Designing a minibinder for NEK from Hexamita inflata

A tyrosine in a loop, offering both an aromatic ring and a hydroxyl, was the most distinctive residue of this site on NEK from Hexamita inflata. Nearby helices supplied greasy side chains, several amides and an arginine. All structures and outcomes here were computed by a model, and none was tested experimentally.

The target sequence, possibly one domain of the protein: MSIAIFTNFGYTTQDGELTPLMIAARNNNGQLVEQFICQAGIKDKLGKTALMYAVHAQSYSSIDILKLQENKIFDNYNQTALDHAIEYGFNEVIEHLKA

The starting binder, a helical design of 94 residues: MEEEKTEELKEELMDLLVDFFEEVREKLEESEDKEAQDELDYIKLLIHSAGMKVEKAESIEELESIIEELEENIDSPEFFEDIQKLKEVIEKYQ

Modelled complex:
Amino acid sequence: MSIAIFTNFGYTTQDGELTPLMIAARNNNGQLVEQFICQAGIKDKLGKTALMYAVHAQSYSSIDILKLQENKIFDNYNQTALDHAIEYGFNEVIEHLKA
Amino acid sequence: MEEEKTEELKEELMDLLVDFFEEVREKLEESEDKEAQDELDYIKLLIHSAGMKVEKAESIEELESIIEELEENIDSPEFFEDIQKLKEVIEKYQ
């Protein structure tokens, strides 16, 4: 059996398929984030990055890892992950993004 | 001999991980609940990650650690039997 079988099946959400990195970020699994970090920069159909998913889920360890590569990326509405955190009022997330 | 046993165990574990992944995928396709779908997607990723680690492992001890980590991350009683199959296969090689 080949590991390729795992990659032939998409990961499903209401908004379409997410990458492994996005799913890891949403679930605050830092080991998985590190394992799939090569996928940094990939966007979903709304332009959202894994860091933006981590912000929404308040996934602090994922934020600390992902901000190094994705903190300046805009979604399709011209917002960064920091813009999302400010809009949500997540003060602790804002501190993690700025650290 | 040790290397040969390790490769045999890796093949058996991969077969079981693929079966487990496909079971979760089928449950995901049957699900209509978004929160259940999100959890099943996460479980699929955990199995995928375990498979990647199994392919790179060089010892039975590493393989055991990989399955223990998977067990710790999957907090769903409906998959208890799948986890036990993985653990039982490892015991055959110790």

Substitutions were always in the binder, and each trial was compared with the parent sequence, the best design up to that point.

1. D15L and L45G changed a helix 1 aspartate that grazed target Met1 and a helix 2 leucine nestled among target Tyr11, Pro20, Ile23, Ala24, Leu32 and Phe36. The result was a large predicted loss. No reliable pose emerged, plausibly because glycine left that hydrophobic patch uncovered and loosened the helix.

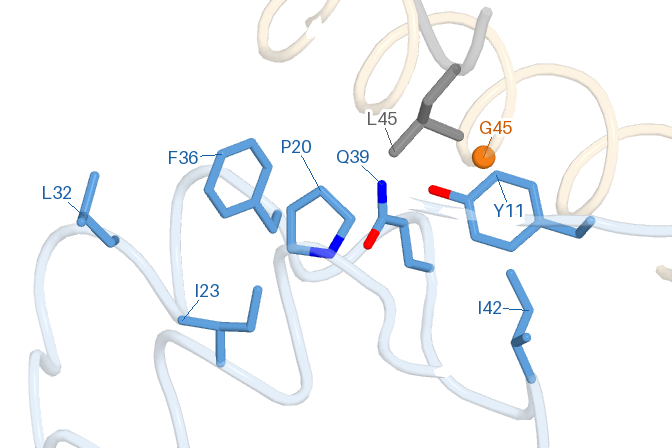
L45G beside target Tyr11, Pro20, Ile23, Leu32 and Phe36, with the old side chain gray, the new one orange and target residues blue. These views use one predicted model apiece and draw its polar contacts as dashes; the text goes by what most predictions agree on, which may be fewer bonds.

2. D15Q and L45N revisited those positions, while S49E replaced a helix 2 serine hydrogen-bonded to target Gln35. Binding was predicted to weaken sharply. The placement was uncertain, and burying a polar asparagine among greasy residues was a likely cost.

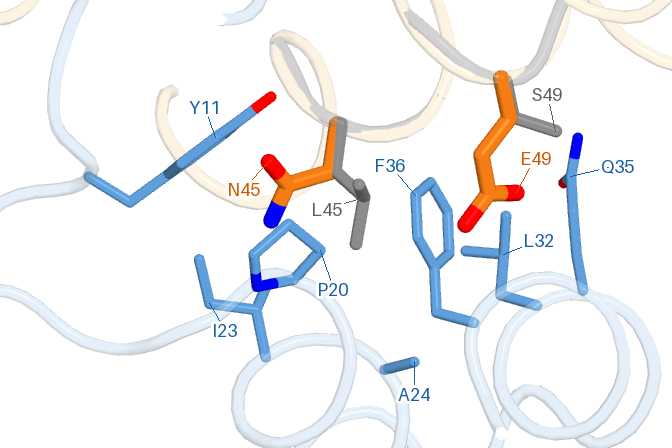
L45N and S49E, overlaid on the parent's pose, near target Tyr11, Leu32, Gln35 and Phe36.

3. In helix 1, V18Y and R25Y replaced residues lying against target Met1, Ile5 and Phe6, and against Phe9, respectively. S49L came with them, as did H48L, whose histidine touched target Phe6 and Phe36 and hydrogen-bonded to Tyr11. The variant was far inferior by the score. Binder Tyr18 kept the valine's partners and Tyr25 found none. Neither leucine could reproduce the old side-chain hydrogen bonds, which probably mattered.

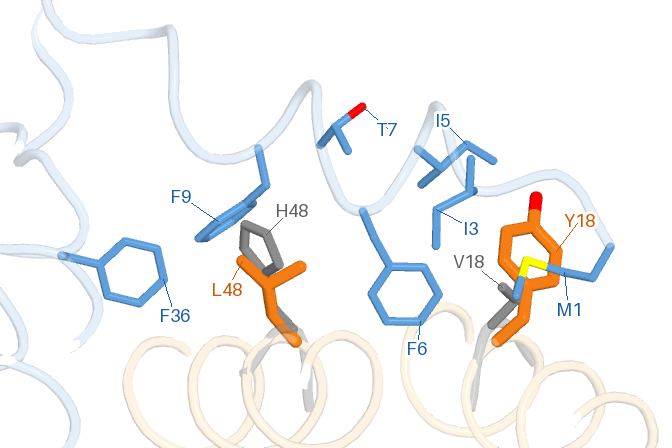
H48L and V18Y near target Met1, Ile5, Phe6 and Phe36.

4. K44M replaced a helix 2 lysine that touched target Tyr11 and bonded to the Gly10 backbone, and M52Q a methionine against target Ile3, Gln35 and Phe36. The pair was predicted to be harmless, with no real gain, and was not kept. Binder Met44 retained only the Tyr11 contact, while Gln52 added a hydrogen bond to target Gln35, so the changes may have balanced.

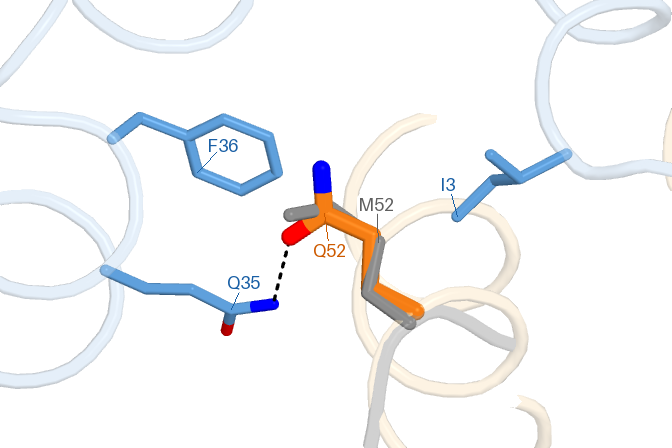
M52Q beside target Ile3, Gln35 and Phe36.

5. D41Y, Y42L, H48F and G51V all fell in helix 2. The old residues at 41, 42 and 48 hydrogen-bonded to the target's Thr12 backbone, Asn29 and Tyr11, respectively, and the glycine skimmed target Ile3 and Phe6. Together the substitutions were predicted to be very harmful. The model could not place the binder reliably, perhaps because several polar partners were altered at once.

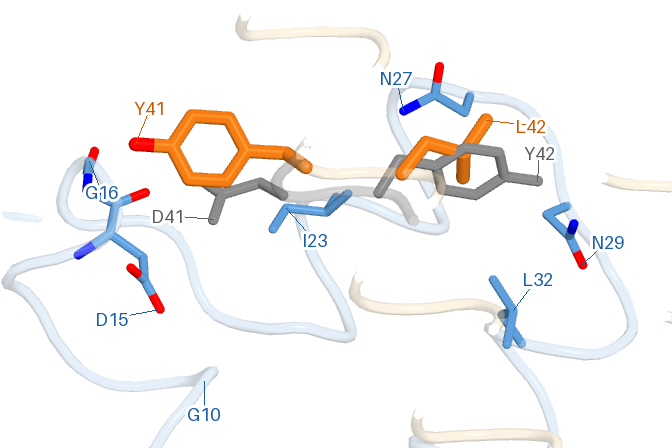
D41Y and Y42L near target Ile23, Asn27, Asn29 and Leu32.

6. V18S replaced the valine against target Met1, Ile5 and Phe6, while D15M and, in helix 3, E69K changed residues that only brushed target Met1 and Gln31. A predicted loss followed. Neither Ser18 nor Met15 of the binder held a steady contact, suggesting that serine was too small and polar for the valine's job.

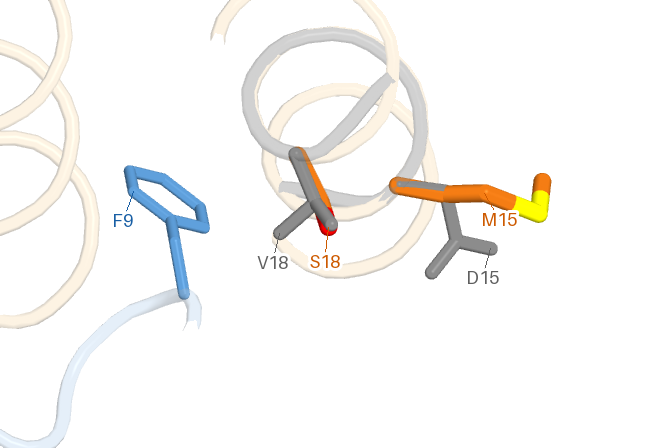
V18S and D15M near target Phe9, with the old binder overlaid on the new pose.

7. F21Y added a hydroxyl to a helix 1 ring resting on target Phe6 and Phe9, and K34E reversed a helix 2 charge at the fringe of target Gln14. This was predicted to weaken binding. Binder Tyr21 exchanged target Phe9 for Tyr11, and Glu34 had no stable partner. Helix 2 also shed contacts, so the hydroxyl may have disturbed the fit.

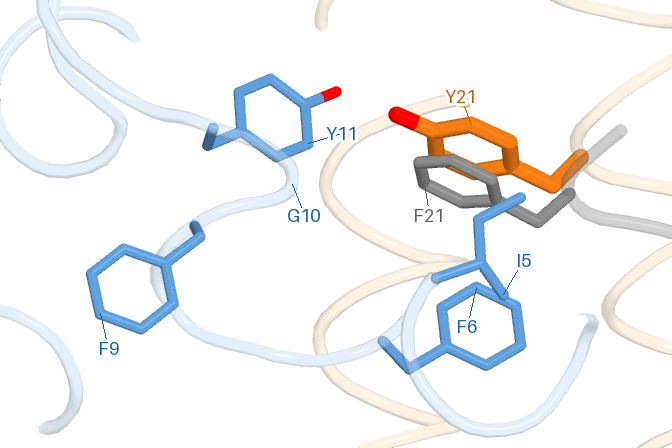
F21Y among target Phe6, Phe9 and Tyr11.

8. F21H and K34Q changed the same two residues, alongside N73V at a helix 3 asparagine just within reach of target Asn29. The design was inferior by the score. Binder His21 kept only target Phe6, and the other two new residues made no lasting contact. As in trial 7, a more polar ring seemed a poor match for this hydrophobic surface.

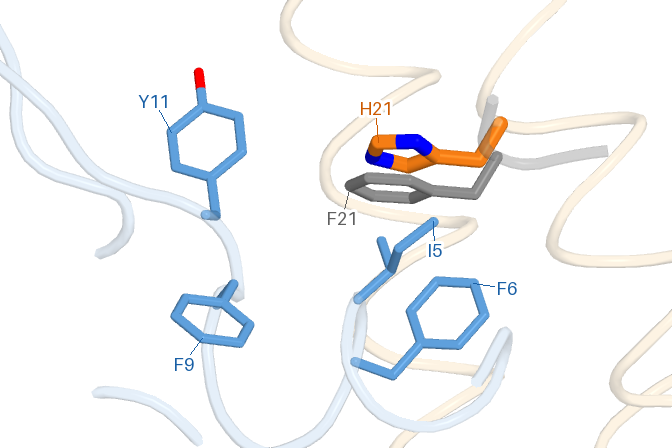
F21H near target Ile5, Phe6, Phe9 and Tyr11.

9. D38E lengthened a helix 2 aspartate salt-bridged to target Arg26, K44S shortened the lysine beside target Tyr11, and L45W enlarged the leucine in the hydrophobic patch. The predicted loss was large. No dependable pose remained, and tryptophan was probably too bulky for the space.

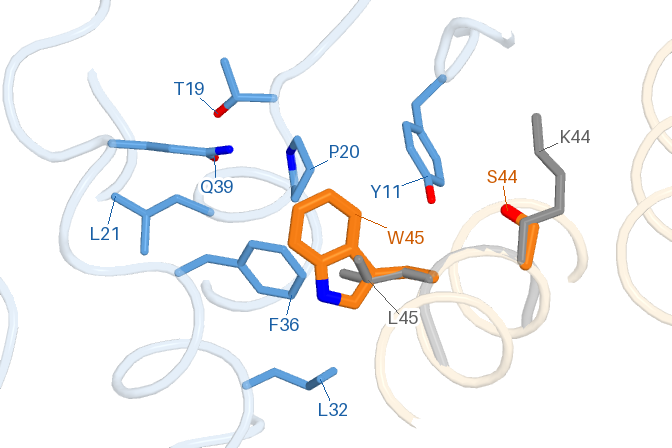
L45W and K44S, overlaid on the parent's pose, near target Tyr11, Pro20, Leu32 and Phe36.

10. L45V trimmed that same leucine, accompanied by K34E near target Gln14, K44M beside Tyr11, and E55D at a helix 2 glutamate touching target Ile3. The combination gave a predicted gain and became the parent sequence. Binder Val45 still covered target Pro20, Ile23, Leu32 and Phe36, the other new residues made little contact, and binder Asp41 gained a salt bridge to target Arg26. Unlike glycine, asparagine or tryptophan, valine was both greasy and compact, which may have seated the helix better, though no substitution could be credited alone.

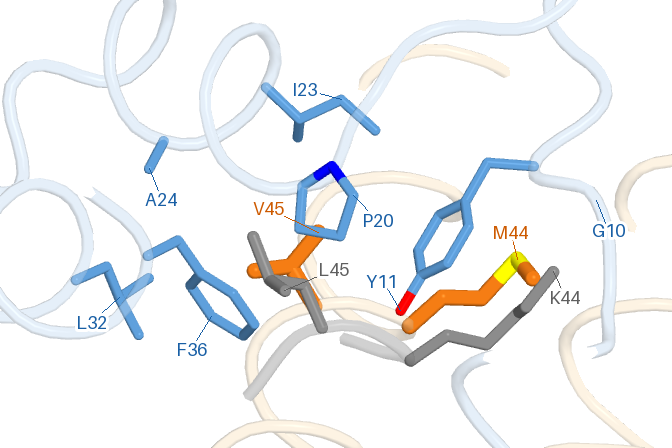
L45V and K44M near target Tyr11, Pro20, Ile23, Leu32 and Phe36.

11. L46T changed a helix 2 leucine at the edge of target Asn29 and Leu32, S49N the serine bonded to Gln35, and M52W the methionine against Gln35 and Phe36. Binding was predicted to weaken greatly. The pose was unresolved, possibly because two larger side chains crowded target Gln35.

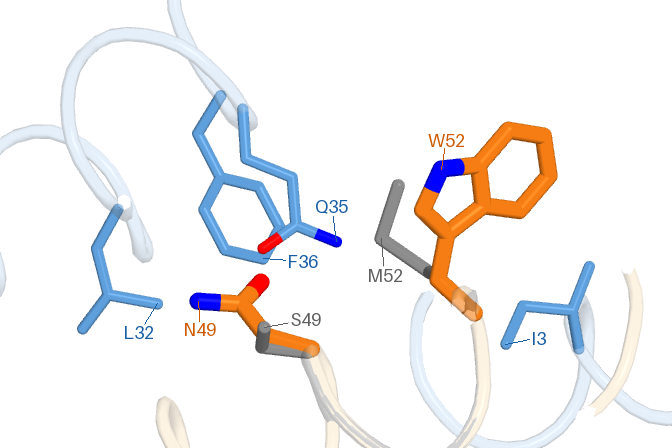
M52W and S49N, overlaid on the parent's pose, beside target Leu32, Gln35 and Phe36.

12. S49E and M52R put charges in place of the two residues facing target Gln35. F21Q removed the ring against target Phe6, Phe9 and Tyr11, and M44I altered a light Tyr11 contact. The set was predicted to be very harmful. No trustworthy pose was found, and lost aromatic packing or charges near target Phe36 could have been responsible.

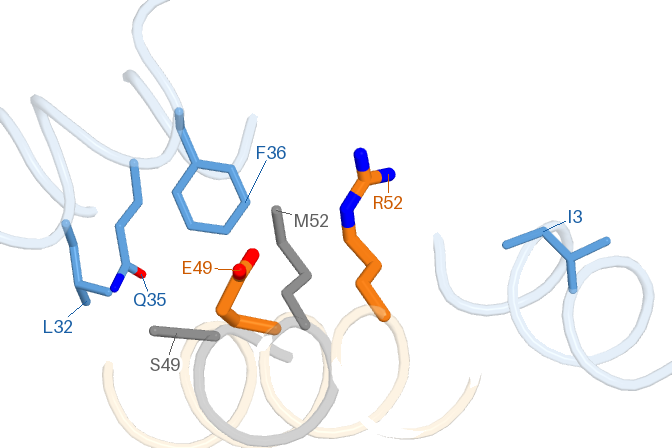
S49E and M52R near target Ile3, Leu32, Gln35 and Phe36.

13. M14Q replaced a helix 1 methionine on target Ser2 and Phe6, D38E the aspartate paired with Arg26, and L46S the leucine bordering Asn29 and Leu32. The outcome was a predicted loss. The binder's new Gln14 reached only target Met1, Ser46 grazed Leu32, and Glu38 hydrogen-bonded to Arg26 without forming the salt bridge. Losing either that charge pair or the Phe6 contact may have hurt.

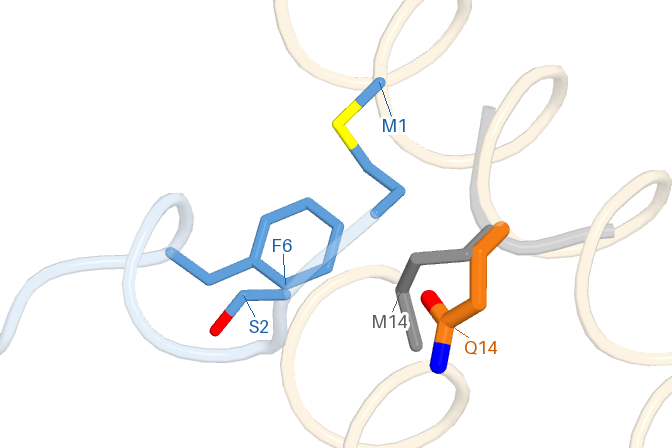
M14Q near target Met1, Ser2 and Phe6.

14. D41A shortened an aspartate that touched target Ile23 and paired with Arg26, and M52Q replaced the methionine on Gln35 and Phe36. This design was superior by the score and became the parent sequence. Binder Ala41 made only light contacts, Gln52 hydrogen-bonded to target Gln35 while touching Ile3 and Phe36, and binder Tyr42 and Leu46 settled against target Leu32. A smaller residue at 41 may have let the helix approach more closely. M52Q had brought no gain in trial 4, but the background differed, so the credit stayed uncertain.

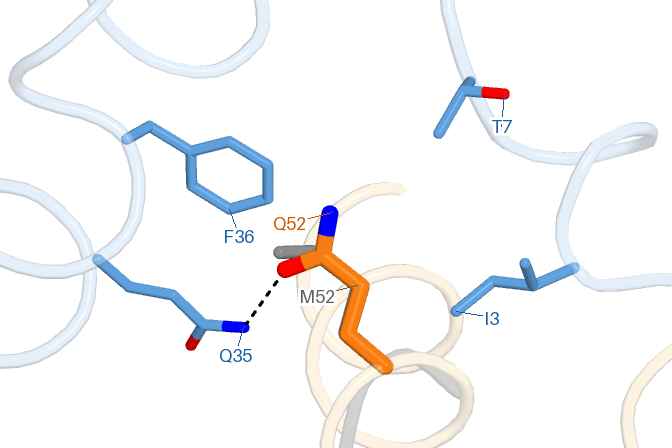
M52Q among target Ile3, Thr7, Gln35 and Phe36.

15. M14L changed the methionine on target Met1 and Phe6, and S49F the serine against Gln35 and Phe36. L17H and Q37K altered glancing contacts with target Phe6 and with Thr13 and Gln14, respectively. The variant was far inferior by the score. Binder Leu14 moved to target Ile3, and Phe49 spread over Gln31, Leu32 and Gln35 without the serine's hydrogen bonds. Every replacement at 49 had been larger and part of a large predicted loss, suggesting a tight space.

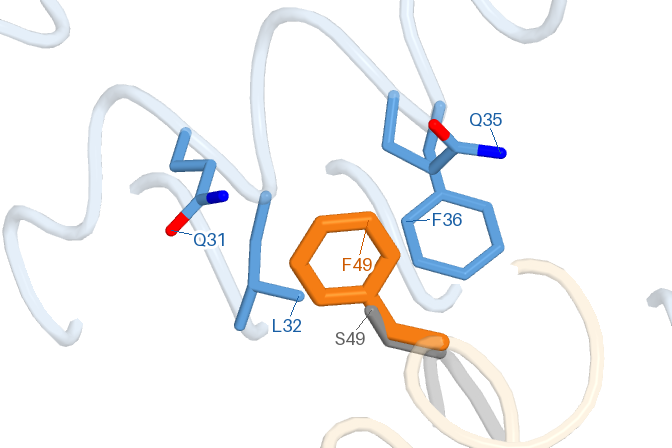
S49F beside target Gln31, Leu32, Gln35 and Phe36.

16. H48Q replaced the histidine that touched target Phe6 and Phe36 and bonded to Tyr11 and the Phe6 backbone. R25K and G51A changed faint contacts with target Phe9 and with Ile3 and Phe6, respectively. The three were predicted to strengthen binding and were carried forward. Binder Gln48 kept both hydrogen bonds and added one to the target's Asn8 backbone, Ala51 met target Ile5, and Lys25 had no steady partner. The flexible amide probably suited the exposed backbone, although alanine may also have stabilized the helix.

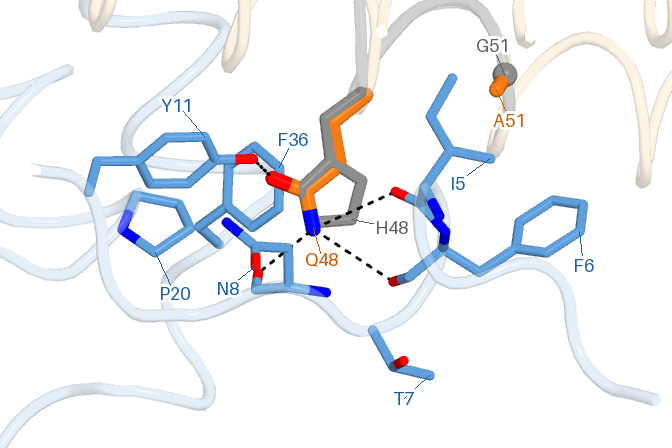
H48Q and G51A near target Ile5, Phe6, Asn8, Tyr11 and Phe36.

17. Q48T shortened that glutamine, while L46I and D55I replaced residues resting on target Leu32 and Phe6, respectively. A large predicted loss resulted. Binder Ile46 only skimmed target Leu32, and Ile55 met Ile3. Threonine still bonded to target Tyr11 but seemed too short to reach the backbone of Phe6 and Asn8.

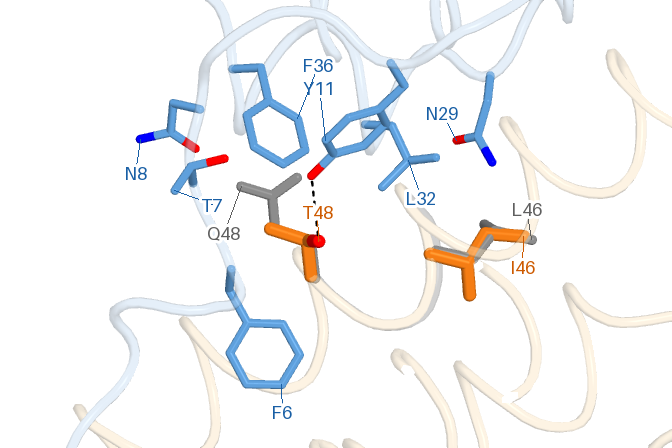
Q48T and L46I near target Phe6, Asn8, Tyr11, Leu32 and Phe36.

18. Y42A removed a ring that lay on target Ile23 and Asn27 and bonded to Asn29, and Q48M replaced the amide linked to Phe6, Asn8 and Tyr11. The pair was predicted to be very harmful. The binder shifted, with Ala42 scarcely reaching the target and Met48 lying against target Pro20 and Phe36. Both positions lost their hydrogen bonds, which greasy contact apparently could not replace.

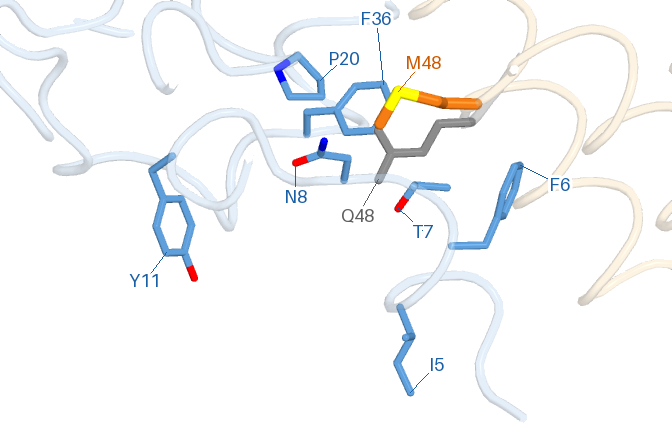
Q48M among target Phe6, Asn8, Tyr11, Pro20 and Phe36.

The best design came from trial 16 and carried R25K, K34E, D41A, K44M, L45V, H48Q, G51A, M52Q and E55D. It was far superior to the start by the score, with a confidently predicted interface.

Its sequence: MEEEKTEELKEELMDLLVDFFEEVKEKLEESEDEEAQDELAYIMVLIQSAAQKVDKAESIEELESIIEELEENIDSPEFFEDIQKLKEVIEKYQ

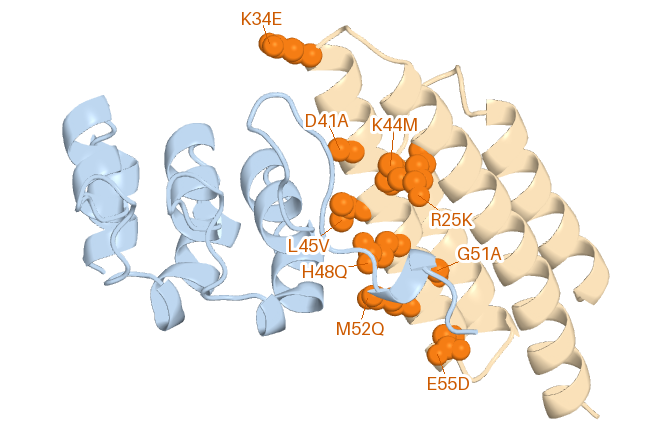
The final complex, with the target pale blue, the binder pale orange and side chains differing from the start as orange spheres.

The predictions favored an interface carried mainly by binder helix 2, with a compact hydrophobic residue at 45 against target Tyr11, Pro20, Ile23, Leu32 and Phe36. Around it they favored precise polar partners: Gln48 for target Tyr11 and the Phe6 and Asn8 backbone, Ser49 and Gln52 for target Gln35, Tyr42 for target Asn29, and Asp38 for target Arg26. Leucine at 46 covered target Leu32, and alanine suited 41 and 51. In helix 1, Met14, Val18 and Phe21 supplied hydrophobic cover for the target's stretch from Ile5 to Tyr11.

Because substitutions always came in groups, each preference remained an inference. The predictions disfavored glycine, polarity or great bulk at 45, anything larger than serine at 49, short or nonpolar residues at 48, loss of the tyrosine at 42, and more polar residues at 14, 18 and 21.